# A nanobody against Bacillus Hfq

The target was the RNA chaperone Hfq from Bacillus, and the starting binder was a 126-residue nanobody. All structures and effects described here came from computational prediction, and none was confirmed by experiment.

Target sequence: MATAERQAKQSEVKKKPSQHRVQNTYLQRHVGHTLVCLLNSKTKVKGKLLEYDTYTLLLETPEGEEFLVFKHHIELIKKIKAE

Starting nanobody: EVQLVESGGGLVQAGDSLRLSCTASGRSIRGAAPAWFRQAPGKEREFVSVINLLIDLTDYADSVRGRFSISADSAKNTVYLQMNSLKPEDTAVYYCAVTAGRAFSISDDEKRYAHWGQGTQVTVSS

Co-folded model of the target and the binder:
């Protein structure tokens, strides 16, 4: 039960609305899009959102190198154009 | 060891342009988030600009935004600062700096930078 497919199957179970509904809707809509994240103290990161879970975002550089961003370090997320 | 050498400073008049260069040795500037800082006499060193080639992201201090432009030439392992519309307030020693390891971010905090050049003087007279 460690795959994104299993997470999707678990969402079929009748449950109360998620406390993270806004966050999850935003991130789901922007998988495959480039995000800029403002981290604490004006540190910024940028990458294409590949996937996410409760605690992390998985981003990709233009050259395809992957890196994790831990959500508790993020103050703001902005989608940008791929141009 | 990592070494950074700045060049291109000088004495100019207000309104002039000047281009600074910083050439790194011992390490690639790609992923090093090379940045420019400056220090005027009697003042704290302050952030000017940064570029990160791994994530294709730049940033500028508000006081120089629109007048200064940062760029890099990976083949020459060199970062540049084009300074246009110079003002007497831009008078300072300009330093380039890089992070200790590969960075997937940019930051204006000088504590994030491990290696520094010796600096090049820019003097803008009115």
């Amino acid at each position: 039960m460690a795959t994104a497919e299993r997470q999707a199957k678990q969402s079929e179970v009748k449950k109360k609305p998620s406390q993270h509904r806004v966050q999850n809707t935003y991130l789901q809509r922007h998988v495959g899009h480039t995000l800029v994240c403002l981290l604490n103290s004006k540190t910024k990161v940028k990458g294409k959102l590949l996937e996410y879970d409760t605690y992390t975002l998985l981003l990709e550089t233009p050259e395809g190198e992957e890196f994790l961003v831990f959500k508790h370090h993020i103050e703001l997320i902005k989608k940008i154009k791929a141009e | 060891e990592v070494q950074l050498v700045e060049s291109g400073g000088g004495l100019v008049q207000a309104g002039d342009s000047l281009r600074l260069s910083c050439t790194a040795s011992g390490r690639s500037i790609r992923g090093a988030a090379p940045a420019w800082f400056r220090q005027a006499p009697g003042k704290e060193r302050e952030f000017v600009s940064v570029i990160n080639l791994l994530i294709d992201l730049t940033d500028y201090a508000d006081s120089v935004r629109g007048r200064f432009s940062i760029s890099a030439d990976s083949a020459k392992n060199t970062v540049y600062l084009q300074m246009n519309s110079l003002k007497p307030e831009d008078t300072a020693v300009y330093y380039c700096a890089v992070t200790a390891g590969r960075a997937f971010s940019i930051s204006d905090d000088e504590k994030r930078y491990a290696h520094w050049g010796q600096g090049t003087q820019v003097t803008v007279s009115s």

Residues are numbered sequentially along each chain, without an antibody numbering scheme.

The starting design sat against the target strand running from Thr43 to Lys46. From CDR2, Ile55 and Leu57 lay against this strand, Asp56 hydrogen-bonded to the Lys46 backbone, and Asp59 formed a salt bridge with Lys44. From CDR3, Ile106 paired backbone to backbone with Lys44, and Asp108 formed a salt bridge with Lys42 in the adjoining loop. Nearby, the binder's Phe104 covered the target's Thr61, Glu65 and Phe67, while its Arg30 (CDR1) and Arg102 (CDR3) paired with Glu63 and Glu65, respectively.

## CDR2 and the Phe67 patch

The first design combined L54I and F104K. The binder's Leu54 had only grazed the target's Thr61 and Pro62, whereas Phe104 had rested on Thr61, Glu65 and Phe67. The pair was predicted to be deleterious, and no reliable binding pose emerged. Lysine might have paired with Glu65, but it probably made a poor substitute for a ring beside Phe67.

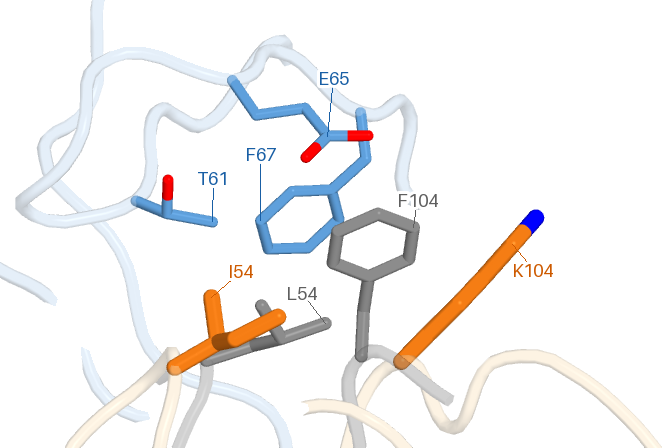
F104K and L54I overlaid on the earlier pose, with old side chains in gray, new ones in orange and the target's Thr61, Glu65 and Phe67 in blue. Dashes in these pictures mark polar contacts in a single prediction; some don't hold up in repeat predictions, and the text doesn't count them.

L54F, I55D and D59T came next, all in CDR2. Besides the light contact of Leu54, they altered Ile55, which lay against the target's Val45 and Lys46, and Asp59, the partner of Lys44. This set was predicted to be damaging. The nanobody could not be placed with confidence, perhaps because a charge now faced Val45 and a salt bridge was no longer possible.

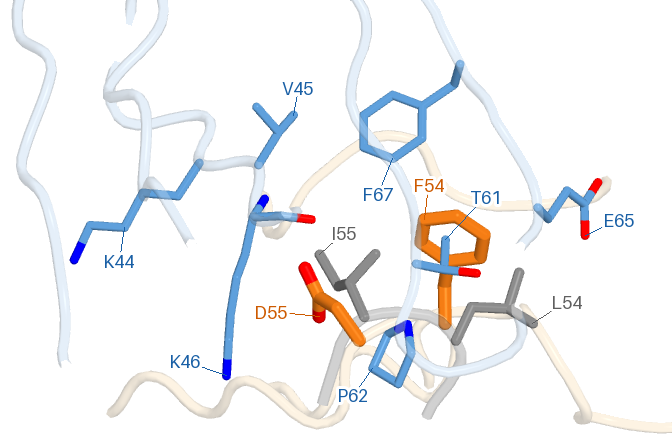
I55D and L54F overlaid on the earlier pose, near target residues Val45, Lys46, Thr61 and Pro62.

## The strand from Thr43 to Lys46

In CDR3, I106V shortened the residue whose backbone bonded to the target's Lys44, and S107T added a methyl group to a serine that brushed Thr43. Together they were predicted to be beneficial, and both were carried forward. Val106 kept the backbone bond and also rested against Lys44, while Thr107 both hydrogen-bonded to Thr43 and nestled against it. Elsewhere, Asp59 drew against Lys44 and Ile55 eased off Lys46. Valine and threonine favor extended backbones, which may suit pairing with a strand.

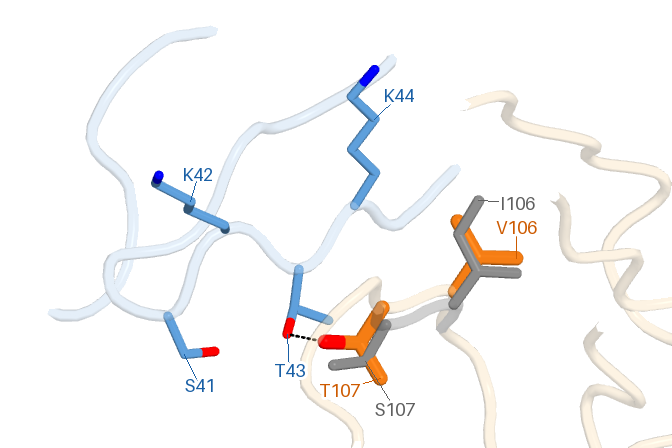
I106V and S107T beside target residues Ser41 to Lys44.

The following design made D56S and D59E in CDR2, where Asp56 had bonded to the target's Lys46 backbone and Asp59 had leaned on Lys44 in a salt bridge. Relative to the best design so far, the effect was predicted to be deleterious. Both polar links survived and Ile55 regained Lys46, but Glu59 lost the close packing with Lys44. That loss, or the removal of a negative charge near the lysines, may have mattered.

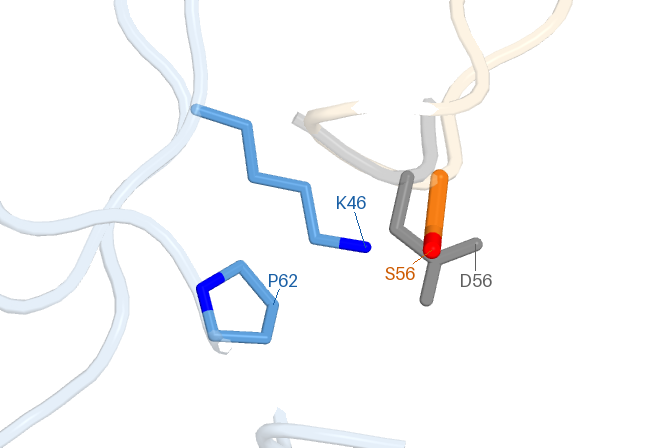
D56S with the target's Lys46 and Pro62.

I55S and D56N changed adjacent binder residues. Ile55 now lightly touched the target's Val45, Lys46, Thr61, Pro62 and Phe67, and Asp56 held the Lys46 backbone. The changes were predicted to be strongly damaging, leaving the pose uncertain. Even light contacts may add up when one nonpolar side chain spans neighboring strands.

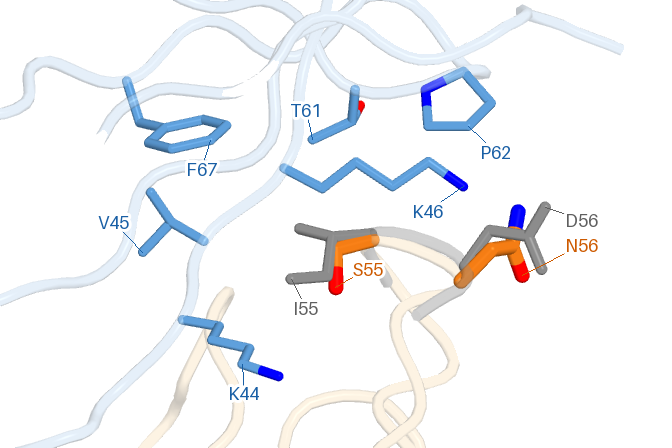
I55S and D56N overlaid on the earlier pose, near the target's Val45, Lys46, Pro62 and Phe67.

## Val45, Phe67 and the nearby glutamates

I55W, D59F and F104N replaced the binder's isoleucine near Val45, its aspartate paired with Lys44 and its ring over Phe67. The combination was predicted to be highly deleterious, and no dependable pose was found. Tryptophan may have been too bulky, though the missing acid and the missing ring at 104 were equally plausible causes.

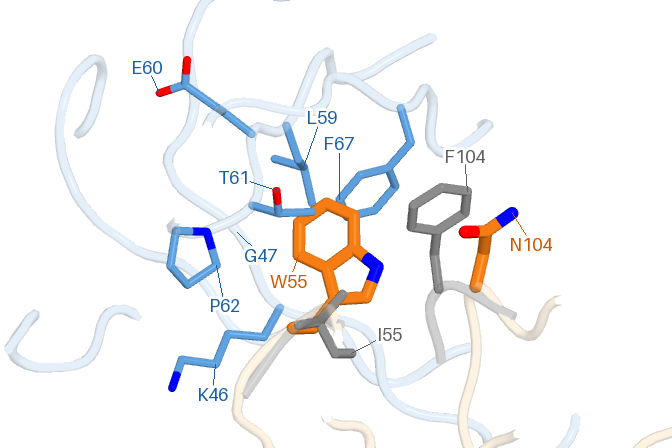
F104N and I55W overlaid on the earlier pose, near the target's Lys46, Thr61, Pro62 and Phe67.

R30N and R102E altered the binder arginines that formed salt bridges with the target's Glu63 and Glu65. This design was predicted to be severely damaging and had no well-defined pose. Asparagine lacks the positive charge, and glutamate at 102 would be expected to repel Glu65.

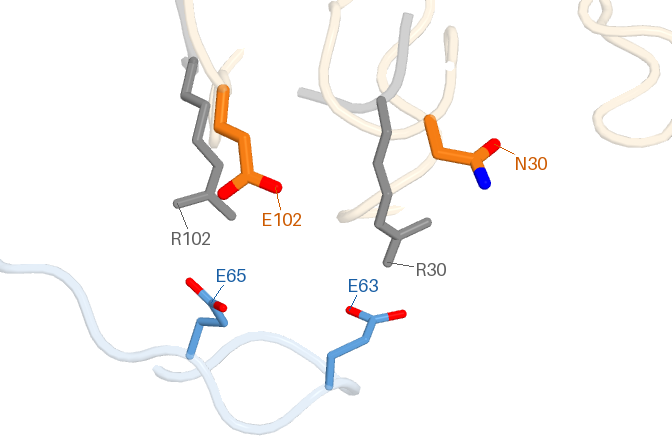
R102E and R30N with the target's Glu63 and Glu65.

Another design joined L54Q, R102K and S105L. Leu54 had skimmed the target's Thr61 and Pro62, Arg102 had paired with Glu65, and Ser105 had lain loosely along Thr43 to Val45. These changes were predicted to be strongly deleterious, and the placement became unreliable. Keeping a positive charge at 102 was not enough in this combination, although the cause could have lain at any of the positions.

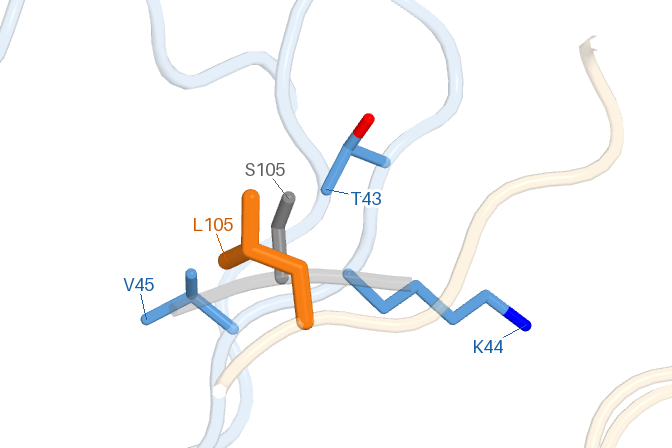
S105L beside the target's Thr43, Lys44 and Val45.

L57I and S105G changed the binder leucine resting on the target's Lys44 and Lys46, along with the serine beside Thr43 to Val45. Modelling predicted them to be very damaging, with no settled pose. Isoleucine branches closer to the backbone and may have fitted the lysine stems poorly, while glycine may have loosened CDR3.

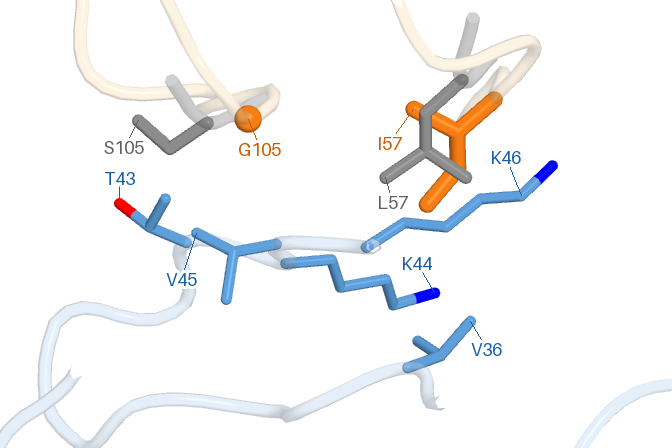
L57I and S105G with the target's Val36 and Thr43 to Lys46.

R102N and F104T replaced both binder side chains that met the target's Glu65, one through charge and the other through a ring that also covered Thr61 and Phe67. The result was predicted to be highly deleterious. No convincing pose remained, probably because the short polar replacements could supply neither interaction.

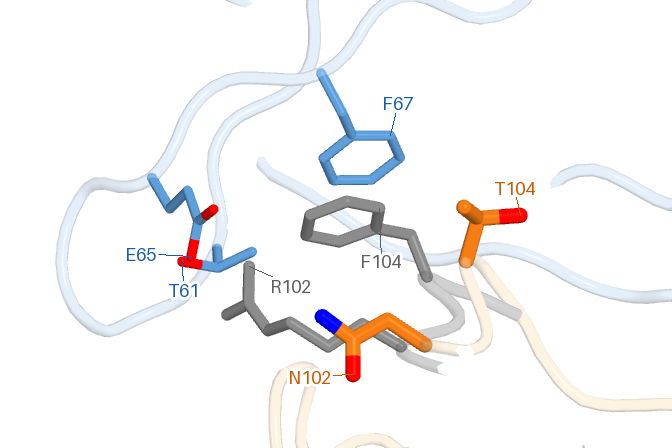
F104T and R102N overlaid on the earlier pose, with the target's Thr61, Glu65 and Phe67.

## The Lys42 loop and the neighboring strands

T99L, D108S and A114G all fell in CDR3. Thr99 and Ala114 had no consistent contact with the target, and Asp108 by now simply rested against its Lys42. The set was predicted to be strongly advantageous, and all three changes were kept. Ser108 formed a backbone-to-backbone hydrogen bond with Lys42, extending the pairing along the target, and Ile55 regained Lys46. Leu99 and Gly114 still made no steady contact but may have reshaped the loop, so the gain could not be assigned to serine alone.

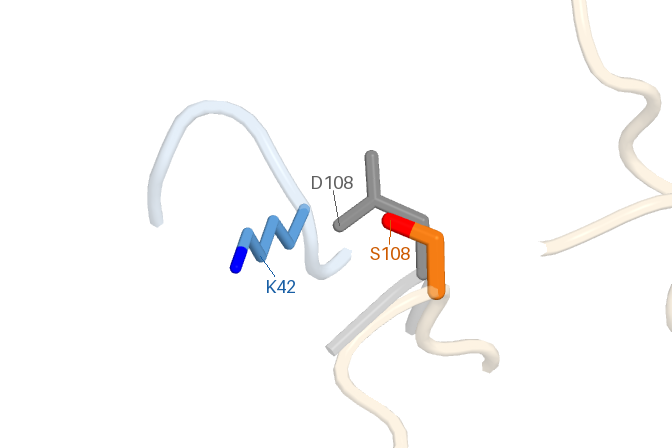
D108S beside the target's Lys42.

On this new background, I55N, L57F and S108G changed the binder's nonpolar contacts with Lys44 to Lys46 and the serine bonded to Lys42. They were predicted to be severely deleterious, and the pose could not be resolved. Glycine can still make a backbone bond, but its flexibility and a polar residue near Val45 may both have been costly.

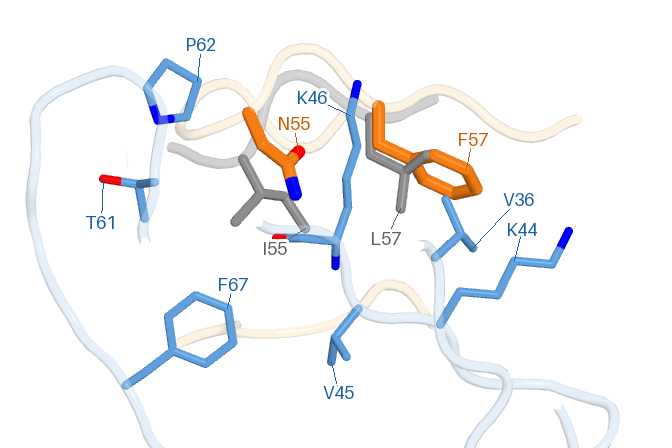
L57F and I55N overlaid on the earlier pose, near the target's Val36 and Lys44 to Lys46.

D56G, L57I and F104Q altered the binder residues that held the target's Lys46 backbone, the stems of Lys44 and Lys46, and the Phe67 patch. Their joint effect was predicted to be very damaging. Again there was no trustworthy pose, consistent with weakening CDR2 and CDR3 at once.

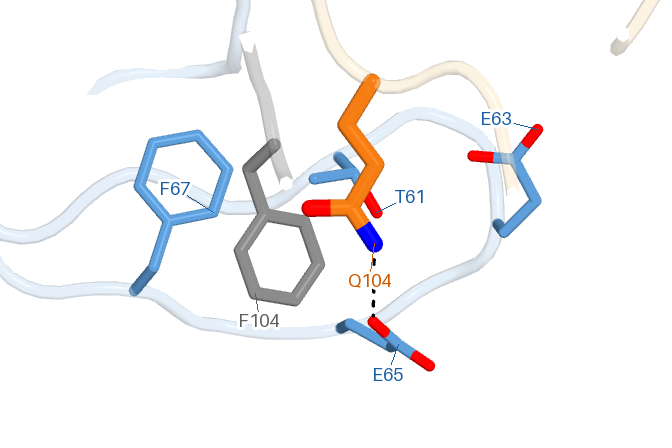
F104Q with the target's Thr61, Glu63, Glu65 and Phe67.

L57F, F104S and S105Y redistributed the binder's aromatic rings. The old residues had met the target's Lys44 and Lys46, the Phe67 patch and, faintly, Thr43 to Val45. This arrangement was predicted to be deleterious. Phe57 kept both lysines and reached Val36, and Tyr105 settled against Thr43. However, Ser104 only grazed Val45, and Ile55 lost its hold on Val45 and Lys46. The added contacts apparently did not repay those losses.

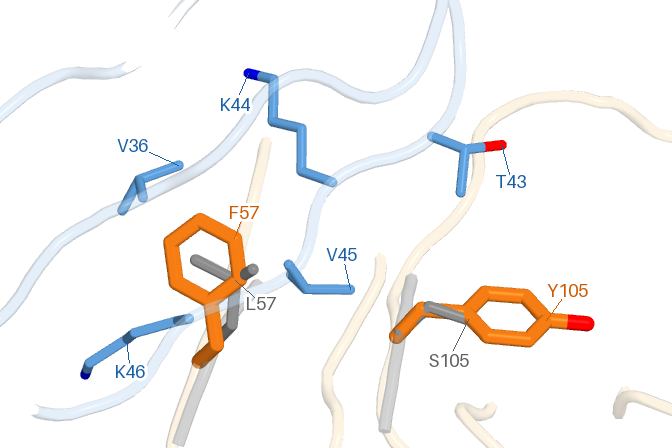
L57F and S105Y with the target's Val36 and Thr43 to Lys46.

## CDR3 pairing and the flanking contacts

S105A, V106I and T107N changed consecutive binder residues. Ser105 had brushed the target strand, Val106 had paired with Lys44, and Thr107 had lain against Thr43 while hydrogen-bonding to it and to the Lys42 backbone. The changes were predicted to be damaging. Ala105 and Ile106 preserved the earlier contacts, with Ile106 also leaning on Lys44, but Asn107 kept only the hydrogen bond to Thr43. This suggested that threonine's hydroxyl and methyl suited the site better than an amide.

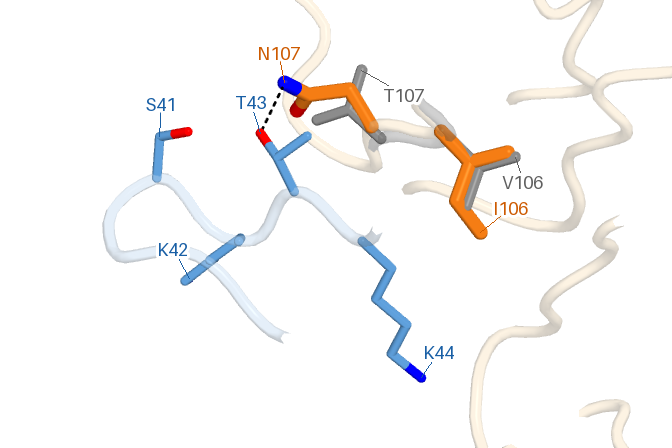
V106I and T107N beside target residues Ser41 to Lys44.

L54I was then paired with S108D, changing the binder leucine near the target's Thr61 and Pro62 and the serine bonded to Lys42. The pair was predicted to be strongly deleterious. Yet Ile54 now sat against Thr61, and Asp108 kept the backbone bond while also resting on Lys42. The contacts did not explain the decline, but they showed that this bond did not require serine.

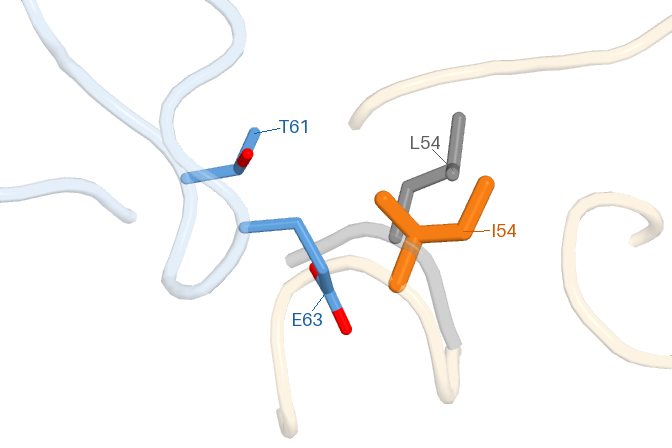
L54I with the target's Thr61 and Glu63.

L57Q and R102N put amides in place of the binder leucine on Lys44 and Lys46 and the arginine paired with Glu65. This was predicted to be highly damaging, and the pose was left in doubt. Losing nonpolar cover and a salt bridge together was the likely reason.

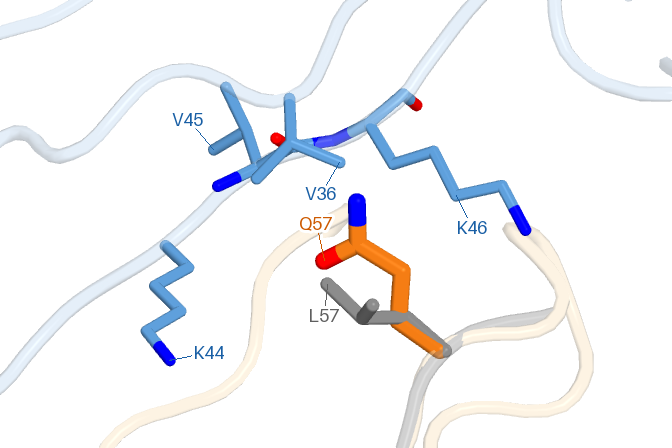
L57Q overlaid on the earlier pose, with the target's Val36 and Lys44 to Lys46.

L57Q and R102N also appeared alongside S108W, which replaced the serine bonded to the target's Lys42. Against the best design so far, this too was predicted to be severely deleterious, although a pose was recovered. Trp108 kept the backbone bond and spread over Lys42 to Lys44, and Val106 leaned on Lys44. Meanwhile, Gln57 touched only Lys46, Asn102 had no steady partner, and Ile55 slipped from Val45 and Lys46. Tryptophan seemed to help anchor the binder without making up for those losses.

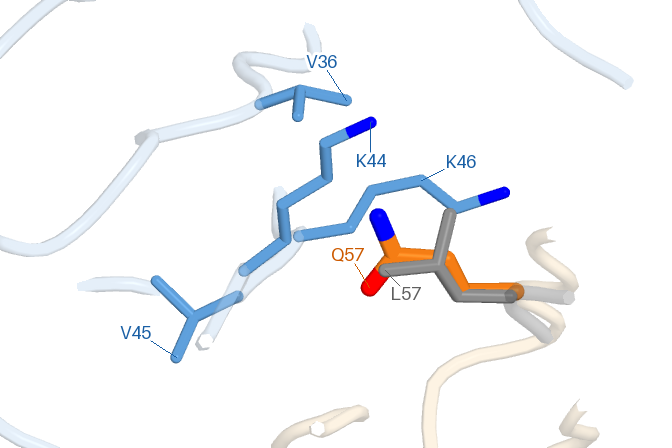
L57Q with the target's Val36, Lys44, Val45 and Lys46.

## The assembled interface

The best design overall carried T99L, I106V, S107T, D108S and A114G, all in CDR3. It was predicted to be far better than the start, with moderate confidence in the modelled interface. The original CDR1 and CDR2 contacts remained, and the binder's Asp109 also rested against the target's Lys42.

Final nanobody: EVQLVESGGGLVQAGDSLRLSCTASGRSIRGAAPAWFRQAPGKEREFVSVINLLIDLTDYADSVRGRFSISADSAKNTVYLQMNSLKPEDTAVYYCAVLAGRAFSVTSDEKRYGHWGQGTQVTVSS

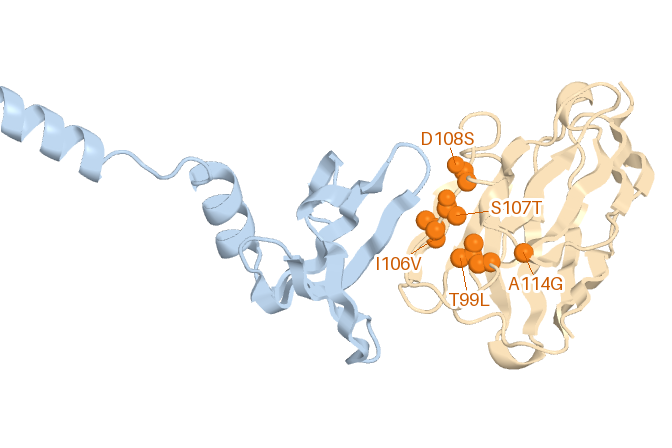
The whole final complex, with the target in pale blue, the binder in pale orange and the side chains that differ from the start as orange spheres.

The predictions favor a binder whose CDR3 pairs with the target's backbone from Lys42 to Lys44, using valine at 106, threonine at 107 against Thr43, and serine at 108. They also favor keeping nonpolar cover, with Phe104 over Thr61 and Phe67, Ile55 against Val45, and Leu57 across the stems of Lys44 and Lys46. Around this core, the favored pattern places Asp56 and Asp59 near those lysines, and Arg30 and Arg102 opposite Glu63 and Glu65.

The predictions argue against polar replacements at 55, 57 and 104, against giving up the salt bridges, and against trading established contacts for bulky rings elsewhere. Because every design changed several residues, these preferences are inferences from combinations, and Leu99 and Gly114 are best kept with Ser108 until their roles are separated.